Student: The target is a tetratricopeptide repeat protein from sulfur-oxidizing symbionts, and the binder is a nanobody.
Target sequence: MLKKMTLDELKAELNAINSSDNHTRKIEICTQILELIPEEAKDDKFKAFNDRGSTYANLGEYQKAINDYYQSIQ
Starting nanobody: EVQLQASGGGLVQAGGSLRLSCAASRSISSFFLTGWYRQAPGKQRELVASILSDGKAIYPDSVKGRFAISRDNAENTVYLQMNSLKPEDTAVYYCNTITRSGAEFWGQGTQVTVSS

Structure prediction before any mutation:
């Protein structure tokens, strides 16, 4: 049974690995953060979409990167 | 309201260069994500370049190394430098922006034709 991480735990791990090349884990964490944050948490939404978009761009997934960048400011 | 005017298109031989301009009706300091797209007859519109407010640029593989996007805040203009042009680059080119408020604006297209 997988233990579900709290929002605070996800944010802490994201900050710890942000400079790493662990693209798969970055995408997983950002996606889970986006599932947990309330709609009005605009700063959290901006950071998670922006970080996931940058990771997609580093992988060459340019349309996914652009879509995430668009979502980060919606 | 932001109005965008794309210009700089034309007829050029393969291997040539063009610079497209996307002039804004107001300061581009509020632009968060600004891009160039192109659409050839019978094809879907596709991204050719984007630039974020922090200067990070994104290019698909089809144009990487040949196209360069840049911003000029003093001229309120975003540029697309297109080098080593190929007939496959023939299309109508459009610029757009998403501002920090989330509003999206598009310019009218400018035709680029690359002859063999």
């Amino acid at each position: 049974m997988l233990k579900k991480m709290t929002l605070d735990e996800l944010k802490a791990e994201l900050n710890a690995i942000n400079s790493s090349d662990n693209h798969t884990r970055k995408i997983e964490i950002c996606t889970q953060i986006l599932e947990l944050i309330p709609e009005e948490a605009k700063d959290d939404k901006f950071k998670a979409f922006n970080d996931r978009g940058s990771t997609y761009a580093n992988l060459g997934e340019y349309q996914k990167a652009i879509n995430d960048y668009y979502q980060s400011i919606q | 309201e932001v109005q965008l005017q794309a210009s700089g298109g034309g007829l050029v031989q393969a291997g040539g260069s063009l610079r497209l301009s996307c002039a804004a009706s107001r300061s581009i300091s509020s632009f968060f994500l600004t891009g160039w797209y192109r659409q050839a007859p019978g094809k879907q519109r596709e991204l050719v370049a984007s630039i974020l407010s922090d200067g990070k640029a994104i290019y698909p593989d089809s144009v990487k190394g040949r196209f360069a996007i840049s911003r000029d805040n003093a001229e309120n203009t975003v540029y697309l430098q297109m080098n080593s042009l190929k007939p496959e680059d023939t299309a109508v080119y459009y610029c757009n922006t998403i501002t920090r408020s989330g509003a999206e604006f598009w310019g009218q297209g400018t035709q680029v034709t690359v002859s063999s």
Every structure and every binding effect we discuss is computed, not measured in a laboratory.

Student: The first variant carries two substitutions in CDR2, S50D and Y59W. Counting residues sequentially along each chain, what do they do?

Tutor: This variant is inferior by the score, so the parent sequence stays. In the parent, the binder's S50 lightly brushes the target's I66, and its Y59 lightly meets Y62. With D50 and W59, the model no longer places the nanobody with confidence. A charged aspartate probably sits poorly beside greasy I66, but the pair was tested together, so neither substitution can be blamed alone.

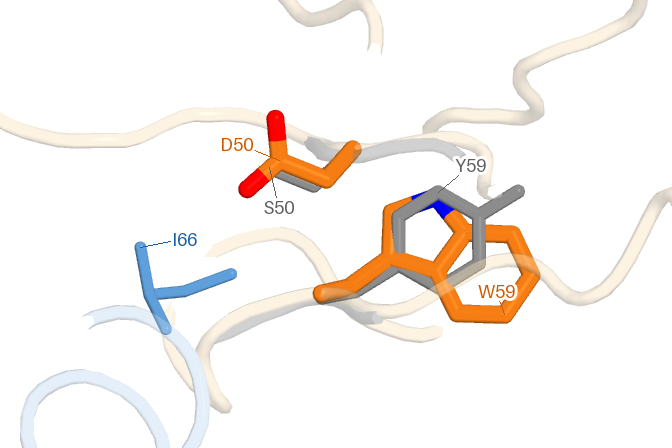
S50D and Y59W in close-up, with old side chains gray, new ones orange and the target's I66 blue; the variant is laid onto the earlier pose. Here and below, any dashes link polar atoms that lie close in one sampled model; some don't hold up in repeat predictions, and the text doesn't count them.

Student: Next is K56S, again in CDR2. Does the lysine matter?

Tutor: By the score, the variant is inferior, and K56 stays in the parent sequence. That lysine makes slight contact with the target's S54 and Y69. Serine leaves no dependable placement to compare. As the only substitution, it does account for the drop, perhaps because serine is too short to reach what lysine reaches.

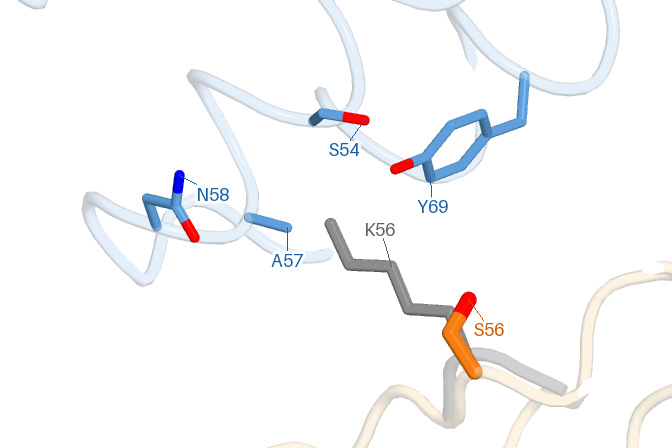
K56S laid onto the earlier pose, with the target's S54, A57, N58 and Y69.

Student: What about L52I in CDR2 together with N96D in CDR3?

Tutor: Inferior by the score; the parent sequence is unchanged. L52 rests against the ring of the target's Y69, while N96 has no lasting contact. The variant's binding pose is uncertain. Isoleucine is as greasy as leucine but shaped differently, and N96D adds a negative charge, so the contacts alone don't say which change hurts.

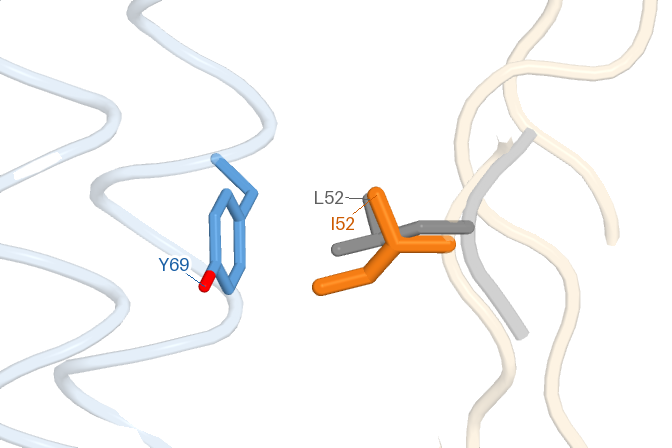
L52I in close-up, beside the target's Y69.

Student: Then Y59T in CDR2 with T99R in CDR3. One removes a ring, the other adds a positive charge.

Tutor: The score hardly moves: the variant is neither superior nor inferior, and the parent sequence is kept. Residue 59 grazes the target's Y62 as tyrosine and as threonine alike, and residue 99 grazes I73 before and after. Contacts this marginal probably carry little of the predicted binding.

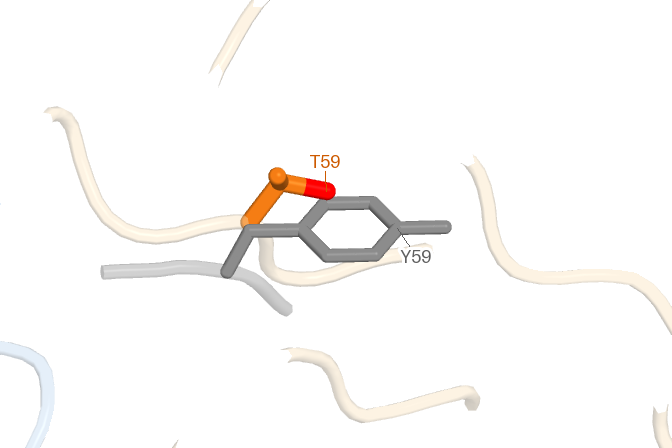
Y59T in close-up, with no target residue near enough to be drawn.

Student: Now L33Y in CDR1 with I58S in CDR2. How does that pair fare?

Tutor: It is inferior by the score, and the parent sequence carries on. L33 nestles against the target's I66, and I58 lies against Y62 and Y69. The variant has no reliable pose. Swapping greasy I58 for small, polar serine probably gives up contact with those two rings, though L33Y may share the blame.

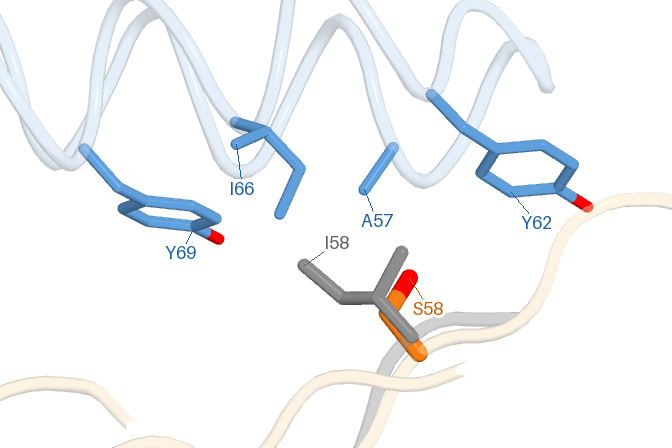
I58S laid onto the earlier pose, with the target's A57, Y62, I66 and Y69.

Student: Suppose position 33 changes alone, and conservatively: L33I?

Tutor: Even so, the variant is inferior by the score, and L33 remains. Leucine touches the target's I66; with isoleucine, the predicted placement becomes unreliable. Both side chains are greasy and equal in size, so the likely issue is shape rather than polarity. This single substitution shows that position 33 is sensitive in its own right.

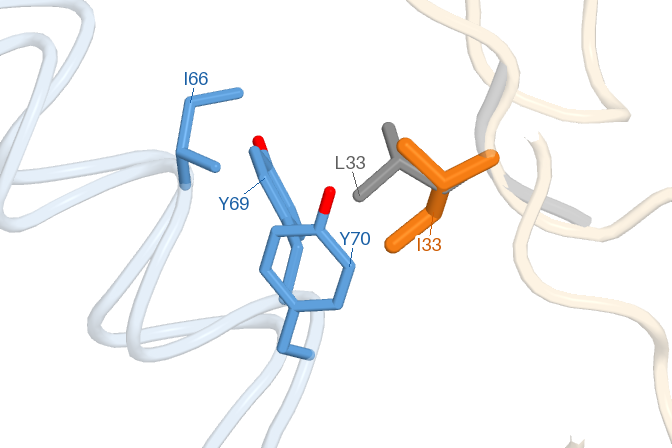
L33I laid onto the earlier pose, with the target's I66, Y69 and Y70.

Student: L52I comes back, this time with Y59F. Does the new partner change anything?

Tutor: No, the variant is inferior by the score, and the parent sequence stands. L52 loses its dependable contact with the target's Y69, and the pose is again uncertain. L52I has now done poorly with two different partners, while Y59T, in its own pair, was tolerated. That makes L52I the likelier culprit, though it hasn't been tested alone.

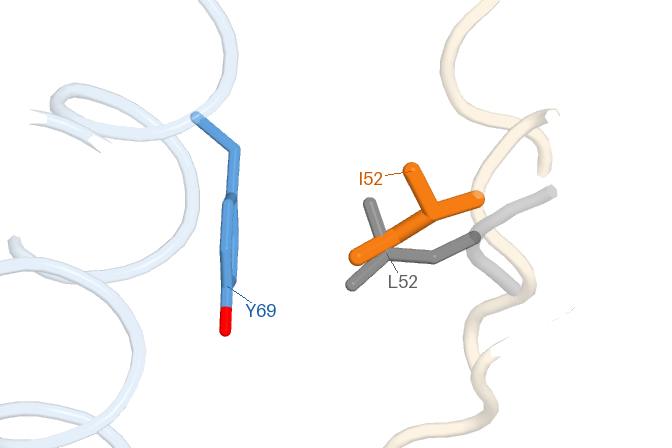
L52I in close-up, beside the target's Y69.

Student: Next, two CDR2 residues become isoleucine: S50I and Y59I.

Tutor: This one is superior by the score and becomes the new parent sequence. I50 now lies firmly against the target's I66, where S50 only brushed it; greasy against greasy is a plausible reason for the gain. I59 has no lasting contact. The whole pose also shifts: F32 gives up F46 for Y70, K56 settles against Y69, and the backbone of R100 hydrogen-bonds to Y70. In exchange, L47 leaves I66 and I98 leaves Y70. The two substitutions aren't separated, so the credit is shared.

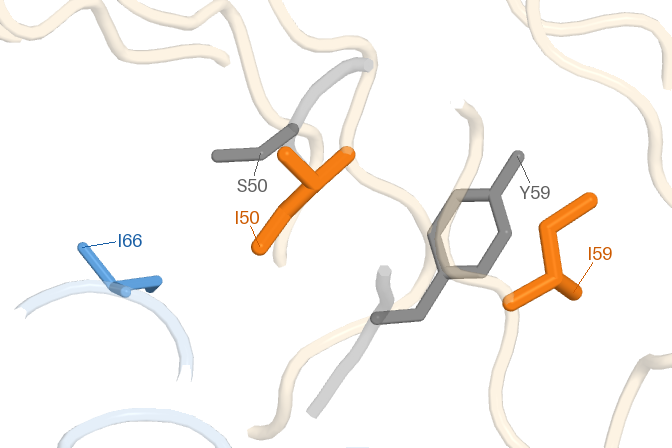
S50I and Y59I in close-up, with the target's I66.

Student: On that new parent, S53Y puts a large aromatic residue in CDR2. Does it find a partner?

Tutor: It does, and the variant is superior by the score, so Y53 is carried forward. S53 had no steady contact, whereas Y53 lies against the target's I73. A broad ring probably covers that greasy side chain in a way a small serine can't.

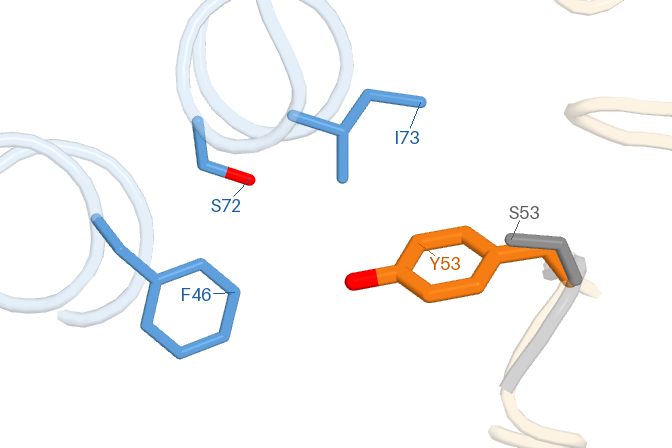
S53Y in close-up, with the target's F46, S72 and I73.

Student: Then F32Y in CDR1, which only adds a hydroxyl to the ring.

Tutor: That variant is far inferior by the score, and F32 stays. F32 sits among the target's Y69, Y70 and I73. Y32 keeps Y69 and I73, swaps Y70 for F46, and gains hydrogen bonds to N50 and S72. Around it, though, L33 loses I66, K56 loses Y69, and Y53 trades I73 for F46. The added polar group seems to cost more than its new hydrogen bonds return.

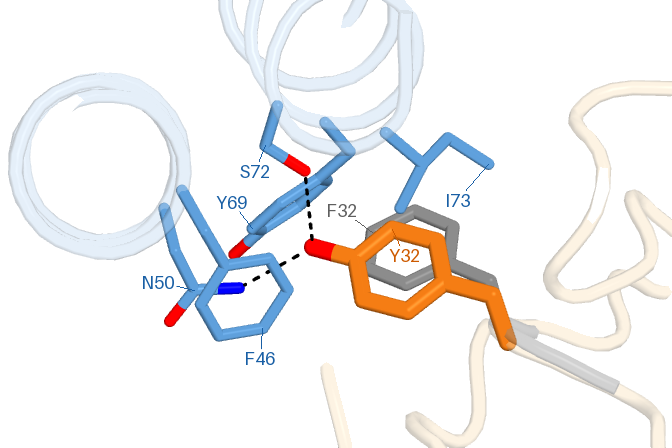
F32Y with the old binder laid onto the new pose, and the target's F46, N50, Y69, S72 and I73.

Student: Does F32Y do any better alongside I50Y?

Tutor: It doesn't: the pair is far inferior by the score, and the parent sequence is kept. The contacts of F32 with Y69, Y70 and I73, and of I50 with I66, no longer appear in any trustworthy pose. F32Y already did badly alone, so it is probably part of the problem; what I50Y adds can't be read from this pair.

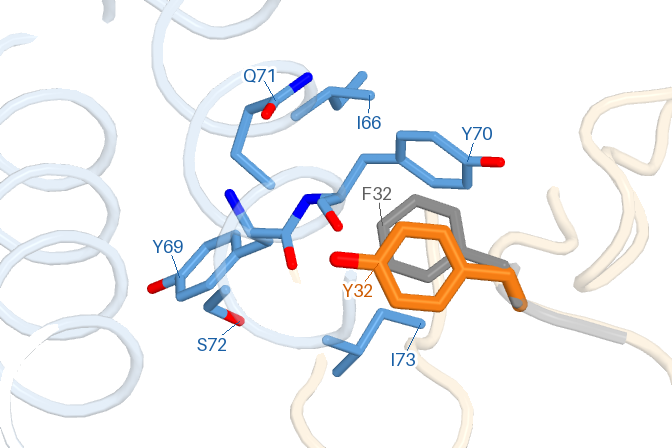
F32Y laid onto the earlier pose, with the target's I66, Y69, Y70, Q71, S72 and I73.

Student: What if I50 goes back to serine, with R100M in CDR3?

Tutor: Far inferior by the score, so the parent sequence holds. S50 merely grazes the target's I66 again, and M100 grazes I73 without the backbone hydrogen bond to Y70 that R100 made. The pose moves too: F32 swaps Y70 for F46, L47 swaps Y62 for I66, and Y53 loses I73. Losing the greasy I50 contact is a likely factor, but R100M came with it.

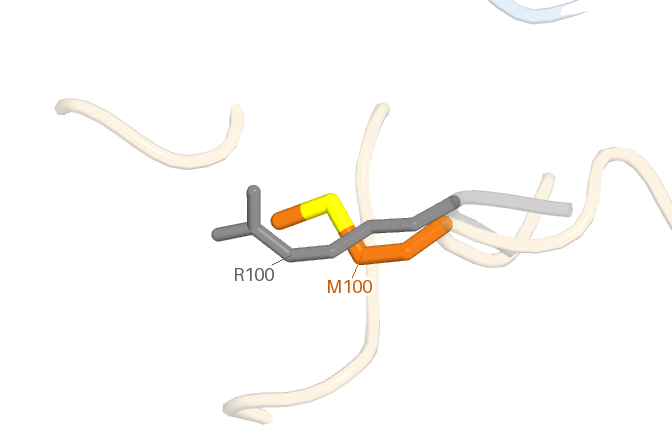
R100M with the old binder laid onto the new pose, and no target residue near enough to be drawn.

Student: R100M again, now with A57L in CDR2?

Tutor: Here the variant is superior by the score, and both substitutions join the parent sequence. The contacts don't explain why. L57, like A57, has no steady contact with the target, and the backbone of M100 keeps the hydrogen bond to Y70 that R100 made. At least R100M isn't harmful in every setting.

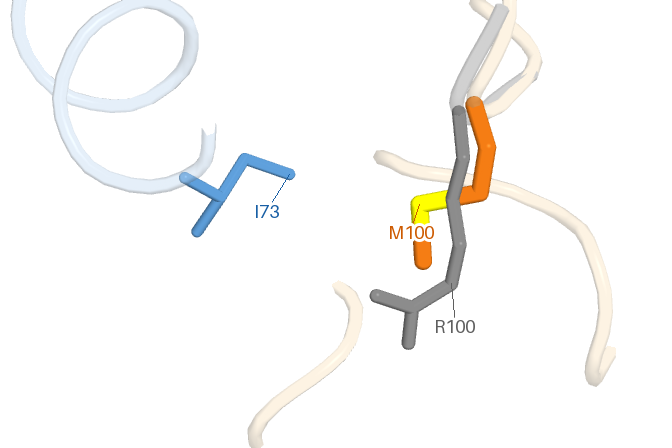
R100M in close-up, with the target's I73.

Student: Next come bigger rings: F32W in CDR1 and I50F in CDR2.

Tutor: The variant is inferior by the score, and F32 and I50 remain. F50 still rests on the target's I66. W32 touches F46 and I73 and hydrogen-bonds to the backbone of Y69, but gives up Y70. In the shifted pose, Y37 hydrogen-bonds to Q63 and L47 reaches Q63 and I66, while Y53 loses I73, K56 loses Y69 and M100 loses its backbone bond to Y70. The larger side chains may simply not fit the old arrangement.

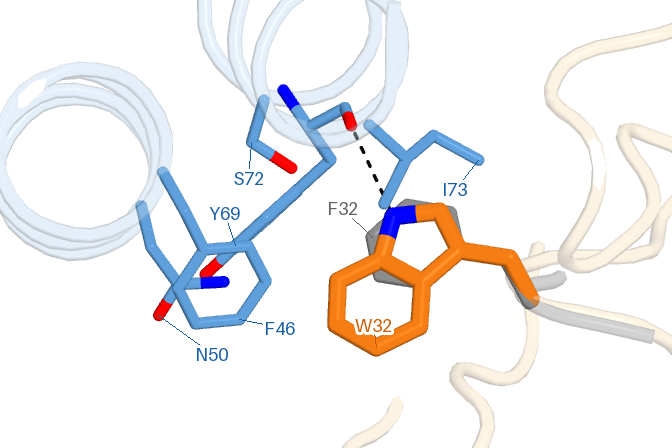
F32W with the old binder laid onto the new pose, and the target's F46, N50, Y69, S72 and I73.

Student: And Y53V in CDR2 with G102F in CDR3?

Tutor: It is inferior by the score, leaving the parent sequence as it was. V53 has no steady contact, so the one Y53 made with the target's I73 is gone, probably because valine is too small. F102 lies against Y70, replacing the backbone hydrogen bond G102 made there. The two effects can't be weighed separately.

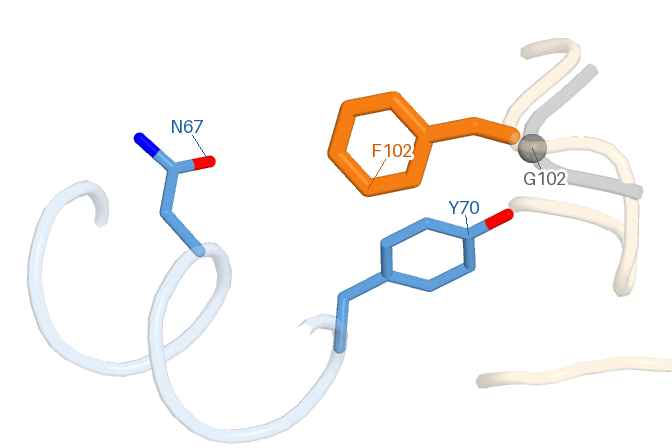
G102F in close-up, with the target's N67 and Y70.

Student: What about F32P in CDR1 with I50A in CDR2?

Tutor: This variant is far inferior by the score, and the parent sequence is retained. F32's contacts with Y69, Y70 and I73 and I50's with I66 have no dependable replacement. Proline has no aromatic ring and alanine is small, so both sites probably lose greasy surface.

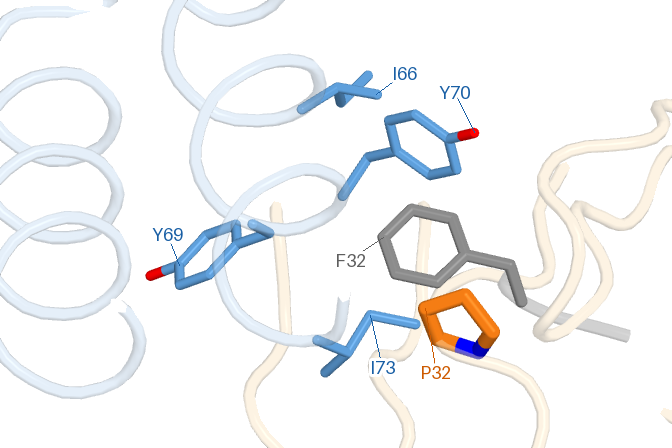
F32P in close-up, with the target's I66, Y69, Y70 and I73.

Student: So which sequence comes out on top?

Tutor: The parent sequence that took in A57L and R100M. It carries S50I, S53Y, A57L, Y59I and R100M, and is far superior to the start by the score, with moderate confidence in its predicted interface.
Best design: EVQLQASGGGLVQAGGSLRLSCAASRSISSFFLTGWYRQAPGKQRELVAIILYDGKLIIPDSVKGRFAISRDNAENTVYLQMNSLKPEDTAVYYCNTITMSGAEFWGQGTQVTVSS

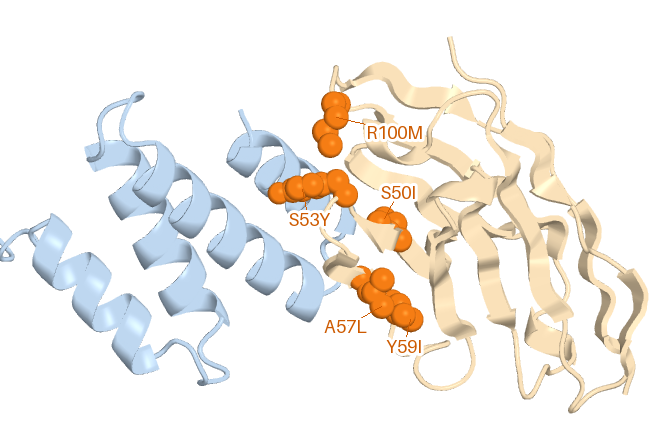
The whole complex, with the target pale blue, the binder pale orange, and side chains that differ from the start as orange spheres.

Student: What does this target want from a binder?

Tutor: The predictions favor a greasy, partly aromatic surface against the target's helices, around Y62, I66, Y69, Y70 and I73. At position 32 they favor phenylalanine: tyrosine fails even alone, and tryptophan and proline fail in pairs. Position 33 favors leucine over even isoleucine. Position 50 favors a greasy side chain facing I66, with isoleucine the best seen; serine, alanine and the larger rings did worse, always alongside other changes. Position 53 favors tyrosine against I73, and position 56 favors lysine over serine. Leucine at 52 and isoleucine at 58 also look worth keeping, though their replacements were tested only in pairs. Near Y70, backbone hydrogen bonds from positions 100 and 102 are part of the best predicted interface. What to avoid is polar or undersized side chains where the greasy contacts sit, and the assumption that a similar residue, or an extra hydrogen bond, will make up for a disturbed fit.